Recognizing the N-terminal domain of the co-chaperone DjlA

A binder at this site must cover exposed nonpolar groups while accommodating the charges around them. The target, the N-terminal domain-containing DjlA co-chaperone protein from Alphaproteobacteria, presents aromatic rings and a proline among acidic and basic side chains, and a helical minibinder of 94 residues has to fit both kinds of surface. All structures and binding changes described here come from computation, not experiment.

Target sequence: MWQKIKSFTDKLMGQKLSGADLQDDEFQLAAVALMVHAARIDGFYSAEEARVMHRQIQKHFDISEEEATLLIKDADNAERDAIDLYKFTRKLNDELDNDGRKEIVRMLWKIVLADNEITPFEDNLIWRVSELLGVSTNDRIALREAVKASL

Starting binder sequence: PSEEERRRREEVKKRVEKVFEEFLKKHDLSEELREILEKTFKEFLKAFLGGKDPLYAVAEFWSKADRRLEEVPGALDSEWRLIWKLQDEIKREL

The two are predicted to dock like this:
């Protein structure tokens, strides 16, 4: 799974992001996994917090228990590669306008609100991602309420 | 928790309380935000000393403070950033 995400990220670096990419389940999985990994490397999450988030990813995307175990193992053993993660985050900021960055935050709310009761770790991640993408607090909250209303 | 774990948590509690007190002095907080932080910090300490996982407790501190600030009319983005900054400072002591 993590090797797929790294390969997918490298492929995306060679092309422009589109609105269709944001709706693609493989992109969404890769984006969420990379953002959890970035939070862990930056010291925002511990390895244990990242493991909790990867289990939520498993549930939402209905990936096999074996793939989820590999995702957790690869994330735990991955050496810091800030270049790849910063390239992905920079690509999002450079190629998406404000509406596109808000769609990333909406995607995160859809994921965490569809599964179960939102955890404090999920709240923390979505706030951190919103800050990194320059999505205002008012927009983050409004997106949460819009997603809740659509469930 | 064991007697050793209780002592360790009491030592951490003292460091975290110092961080909190210095944070309140350093920043010019609105009355509403100060009240939210004081209430939420007491709840965090109770959960932490009661044996809750430290990382869960500090994440919960942030989530509770965030939800409380949402109910304050006219709250500023800078006020949300202060909640996060405090959470980050507390987390470093755990």
């Amino acid at each position: 799974m993590w090797q797929k995400i790294k390969s997918f990220t490298d492929k995306l670096m060679g092309q422009k992001l589109s609105g269709a990419d944001l709706q693609d389940d493989e992109f969404q999985l890769a984006a969420v996994a990379l953002m959890v990994h970035a939070a862990r490397i930056d010291g925002f999450y511990s390895a244990e917090e990242a493991r909790v988030m990867h289990r939520q990813i498993q549930k939402h995307f209905d990936i096999s228990e074996e793939e989820a175990t590999l995702l957790i193992k690869d994330a735990d053993n991955a050496e810091r590669d800030a270049i790849d993660l910063y390239k992905f985050t920079r690509k999002l900021n450079d190629e998406l306008d404000n509406d596109g960055r808000k769609e990333i935050v909406r995607m995160l709310w859809k994921i965490v609100l569809a599964d179960n009761e939102i955890t404090p770790f999920e709240d923390n991640l979505i706030w951190r991602v919103s800050e990194l993408l320059g999505v205002s607090t008012n927009d983050r909250i409004a997106l949460r309420e819009a997603v809740k209303a659509s469930l | 928790p064991s007697e050793e774990e209780r002592r360790r948590r009491e030592e951490v509690k003292k460091r975290v309380e110092k961080v909190f007190e210095e944070f309140l002095k350093k920043h010019d907080l609105s009355e509403e935000l100060r009240e939210i932080l004081e209430k939420t910090f007491k709840e965090f300490l109770k959960a932490f000393l009661g044996g809750k996982d430290p990382l869960y407790a500090v994440a919960e501190f942030w989530s509770k403070a965030d939800r409380r600030l949402e109910e304050v009319p006219g709250a500023l983005d800078s006020e949300w950033r202060l909640i996060w900054k405090l959470q980050d400072e507390i987390k470093r002591e755990l």

The binder meets the target mainly through its third helix, which lies across the target's P120, F121 and D123, and its fourth, which reaches F44, W127 and T137. Each mutant is compared with the reference, the best design so far, which is initially the starting binder. All replacements are in the binder.

The mutant carrying D53V and W62M ranks much worse. In the reference, the binder's loop residue D53 lies near the like charge of the target's E48, and W62 in the third helix rests against the target's D123, N124 and W127. No reliable complex is obtained. Losing the broad indole ring may outweigh any relief of repulsion.

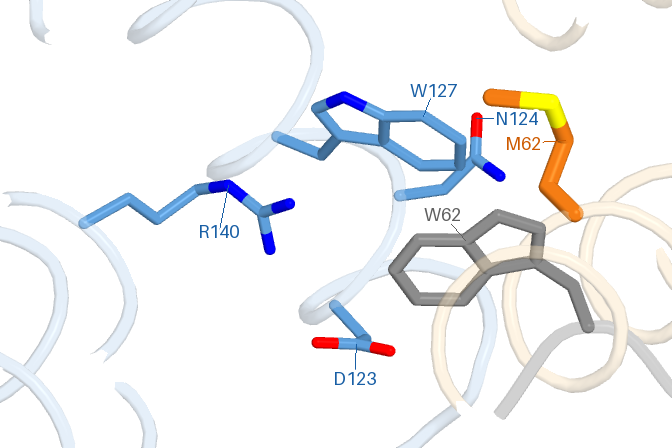
W62M beside the target's D123, N124, W127 and R140, with the old side chain in gray, the new one in orange and target residues in blue. Only one of the repeated predictions is pictured each time, with dashes for its possible hydrogen bonds; only those that persist from model to model count as bonds in the text.

Y56Q with A59I is predicted to be severely damaging. Both original residues, a turn apart in the third helix, cover the target's P120 and F121. The mutant cannot be placed with confidence, but glutamine plausibly offers too little nonpolar surface, and branched isoleucine may crowd a space that alanine fits.

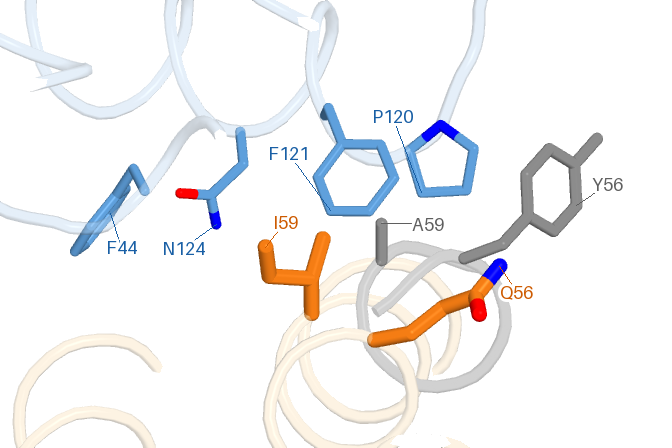
A59I and Y56Q with the target's F44, P120, F121 and N124.

Combining Q87N and K91V is predicted to impair binding greatly. In the fourth helix, Q87 hydrogen-bonds to the target's N124, while K91 bonds to the backbone of the target's F44 and forms a salt bridge with its E49. Asparagine has a shorter reach than glutamine, and valine can make neither of the lysine's bonds. The mutant's binding mode remains unresolved.

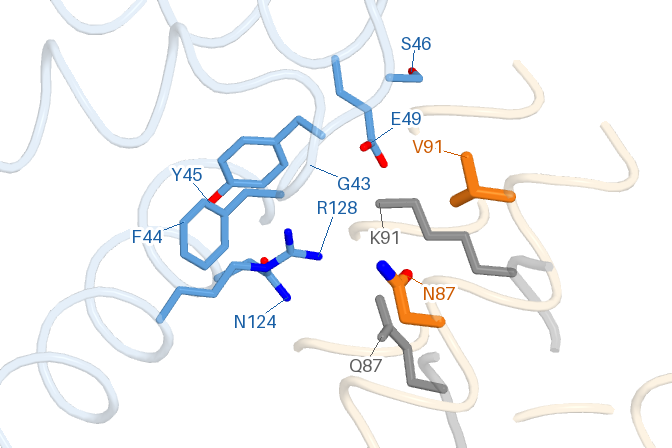
K91V and Q87N with target residues including F44, E49 and N124.

D53N together with R67Q ranks far worse. Each replacement removes a charge lying near a like charge on the target, E48 and R144 respectively. However, the binder's R67 also forms a salt bridge with the target's D123. With no dependable structure, the loss of that bridge is only a candidate explanation.

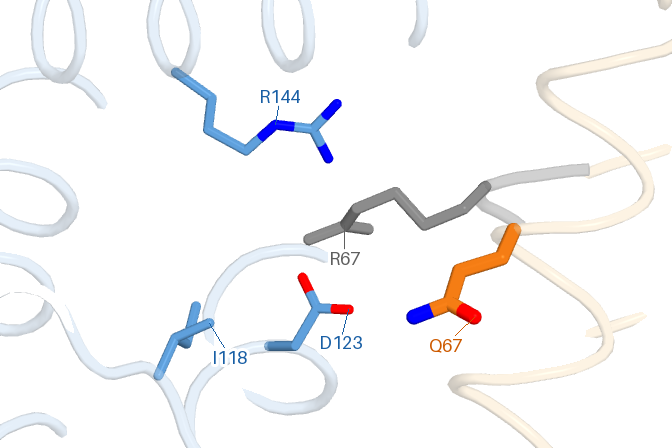
R67Q with the target's I118, D123 and R144.

For A59M and K91M, the prediction is a large loss of binding, and no convincing complex emerges. Methionine is much larger than the alanine facing the target's P120 and F121, and at position 91 it approximates lysine's length without the charge that pairs with the target's E49. Either crowding or lost charge could be responsible.

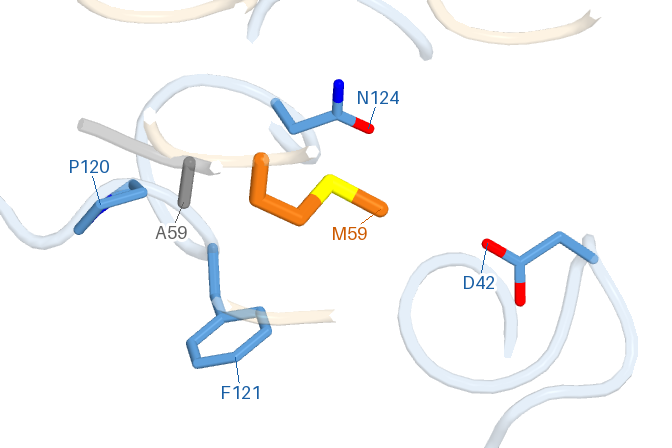
A59M with the target's D42, P120, F121 and N124.

The pair L55I and W84M ranks much worse. Position 55 shifts its contact from the target's E49 to F121, while position 84 leaves the target's F44, keeps W127 and gains R128. The binder's D77, W80 and R81 make additional contacts, but its K91 loses both the backbone hydrogen bond and the salt bridge. The binder seems to settle differently, at the expense of that polar attachment.

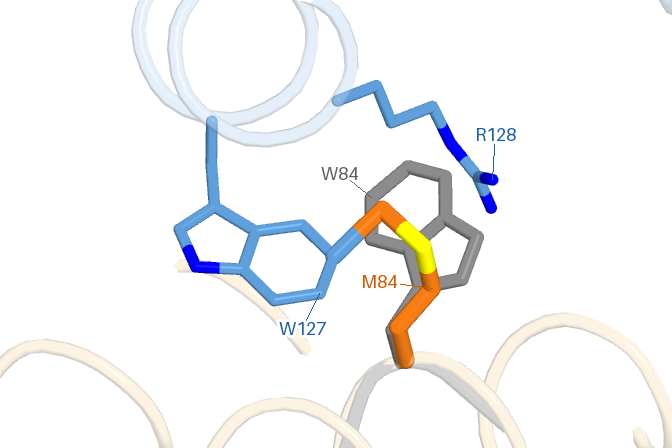
W84M with the target's W127 and R128, the old binder superimposed on the new pose.

D88Q is predicted to be advantageous. The aspartate in the fourth helix has no consistent partner, and the glutamine only grazes the target's F44. Farther along the helix, the binder's W80 and R81 now lie against the target's W127, and R81 also presses against E131. Removing an acid may let this helix sit more snugly, although the direct contact explains little. This mutant becomes the reference.

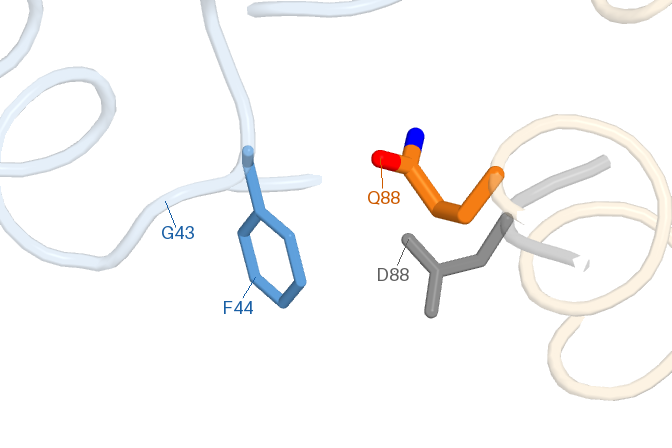
D88Q with the target's G43 and F44.

S63F with Q87N is predicted to be tolerated, ranking about level with the reference. Phenylalanine keeps the serine's contact with the target's P120 and D123 but cannot hydrogen-bond to D123. N87 no longer reaches the target's N124, and the binder's R81 leaves W127. Both hydrogen bonds appear dispensable in this combination, which shifts suspicion for the earlier Q87N and K91V result toward the lysine. Neither replacement is kept.

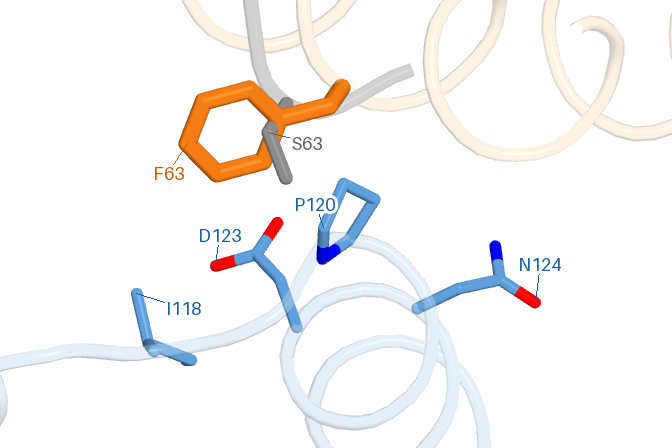
S63F with the target's I118, P120, D123 and N124.

Y56V and D66W together are predicted to impair binding sharply. Valine gives up the tyrosine's contact with the target's P120 and only brushes F121. W66 lies against the target's W127 and R140, replacing a salt bridge to R140. The binder's W80 moves from W127 to I141, while R81 and W84 lose packing against E131 and N124. Added bulk at position 66 may disturb its neighbours, and it evidently fails to offset whatever is lost at 56.

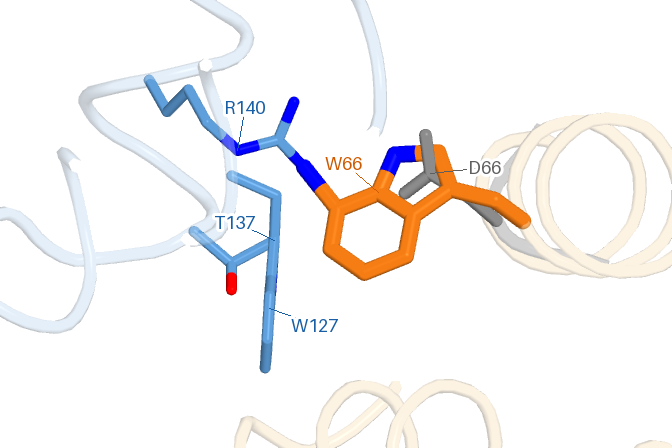
D66W with the target's W127, T137 and R140.

The mutant with L55F and E60R ranks far worse and has no well-defined bound position. In the reference, L55 rests on the target's E49 and E60 on its P120. A rigid ring may fit poorly in the leucine's place, but the simultaneous charge reversal at 60 prevents a clear assignment.

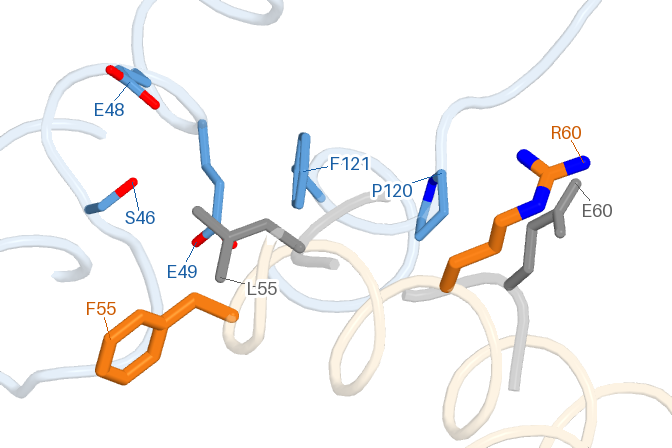
L55F and E60R with the target's S46, E48, E49, P120 and F121.

S63G plus E70I is predicted to be highly damaging, again without a trustworthy structure. Glycine removes the side chain touching the target's P120 and D123 and may loosen the third helix. Isoleucine could in principle still meet the target's I141, but cannot reproduce the salt bridge from E70 to the target's R144.

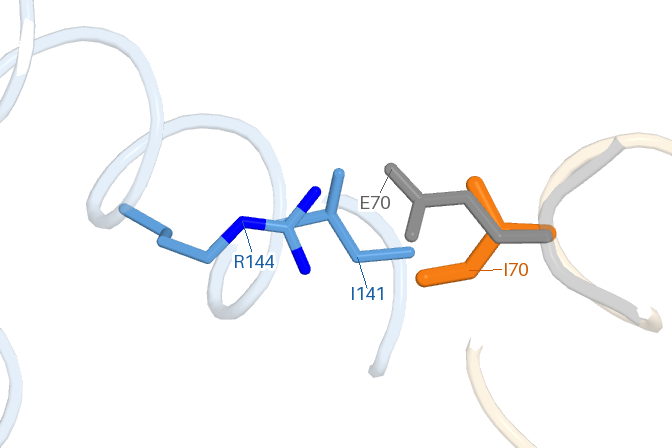
E70I with the target's I141 and R144, the mutant superimposed on the earlier design's pose.

L55I with Q87E ranks much worse, and its placement is uncertain. Isoleucine moves the branch point of the side chain facing the target's E49, while glutamate puts a charge on the hydrogen-bonding partner of the target's N124. Both mutants containing L55I fare badly, suggesting that leucine's shape matters, though neither isolates it.

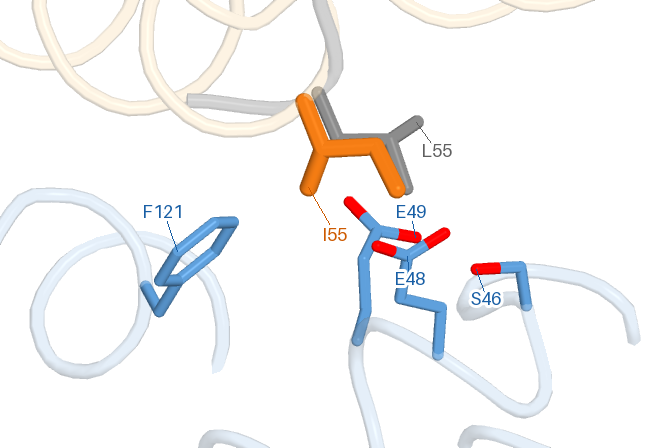
L55I with the target's S46, E48, E49 and F121, the mutant overlaid on the earlier design's pose.

A steep drop in binding is predicted for Y56E with W62L. Glutamate brings a charge to the target's nonpolar P120 and F121, and leucine offers less surface than tryptophan to its D123, N124 and W127. No credible complex results. As with earlier replacements at these positions, the loss of aromatic coverage is a likely cause.

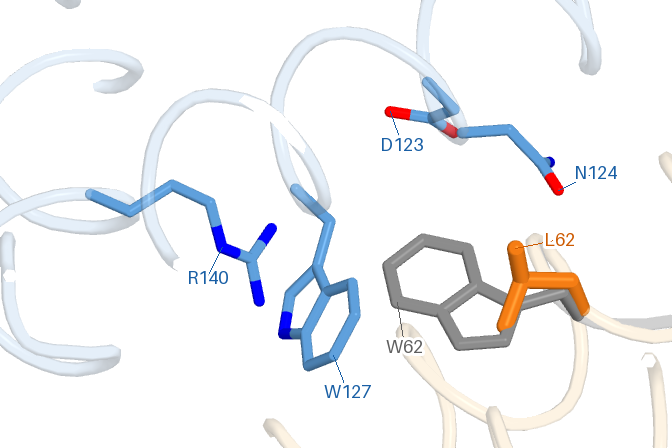
W62L with the target's D123, N124, W127 and R140, the mutant overlaid on the earlier design's pose.

D66S with W84S is predicted to improve binding. S66 retains only a faint contact with the target's R140, giving up the salt bridge but also removing an acid near the target's D123. S84 still touches the target's W127, though no longer N124 or R128. The binder's R67 gains packing against R144, while its R81 leaves W127. Less repulsion or less crowding may explain the gain, and the earlier W84M result cannot simply reflect a need for tryptophan. Both serines enter the reference.

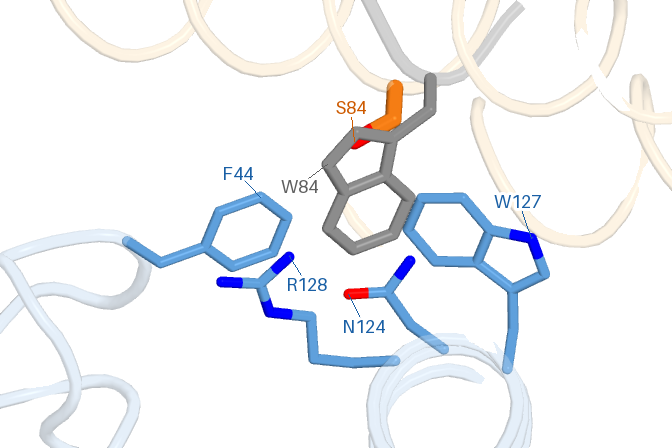
W84S with the target's F44, N124, W127 and R128.

A59S with S84D ranks far worse, yielding no reliable bound structure. The reference sets A59 against the target's P120 and F121, and S84 against its W127. A hydroxyl at the first position and a carboxylate at the second would probably lose water without finding good polar partners.

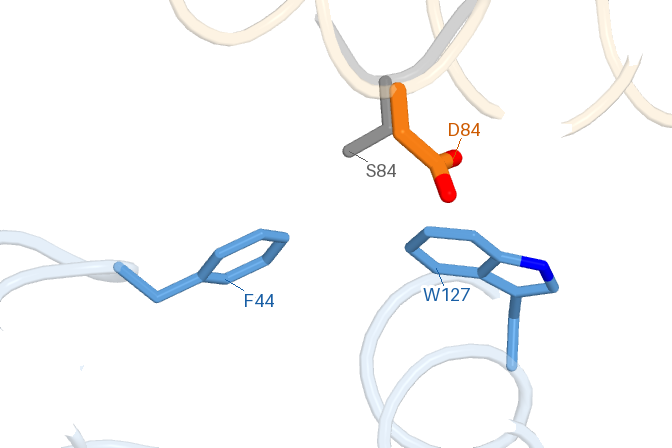
S84D with the target's F44 and W127, the mutant superimposed on the earlier design's pose.

E60M and E71K together are predicted to be advantageous. Methionine keeps the glutamate's contact with the target's P120, and an uncharged side chain plausibly suits the proline ring better. Position 71, also in the third helix, has no lasting target contact before or after, although its charge reversal could act at a distance. The contacts do not apportion the gain, and both replacements are retained.

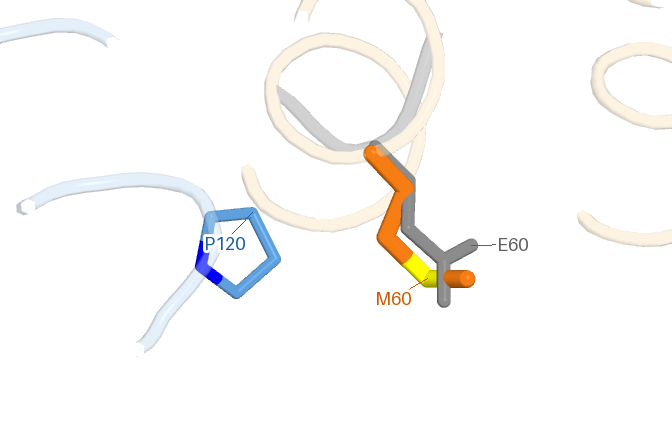
E60M with the target's P120.

The best design overall carries E60M, D66S, E71K, W84S and D88Q. It ranks far better than the starting binder, and its interface is predicted with confidence.

Final binder sequence: PSEEERRRREEVKKRVEKVFEEFLKKHDLSEELREILEKTFKEFLKAFLGGKDPLYAVAMFWSKASRRLEKVPGALDSEWRLISKLQQEIKREL

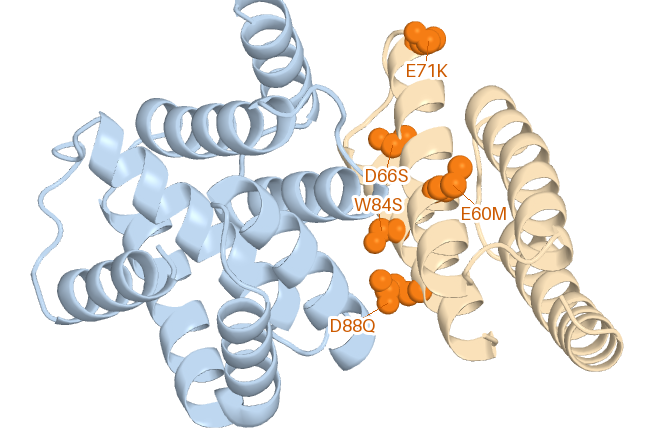
The final complex, with the target in pale blue, the binder in pale orange and side chains that differ from the start as orange spheres.

The predictions favor nonpolar coverage of the target's P120 and F121 by the binder's L55, aromatic Y56, small A59 and flexible M60. They favor tryptophans at binder positions 62 and 80 against the target's W127. Around this core, the preferred design pairs the binder's R67 with the target's D123, E70 with R144, R81 with E131 and K91 with E49, and hydrogen-bonds D77 to T137. Small neutral residues at 66 and 84 do well together, glutamine is preferred to aspartate at 88, and position 63 can accommodate serine or, alongside Q87N, phenylalanine.

The changes to avoid appear to be removing the rings at 56 and 62, enlarging or adding polarity to A59, reshaping L55, placing an acid at 84, and neutralizing R67, E70 or K91. Because these were all tested in pairs, each caution is an inference about a likely contributor to the predicted loss.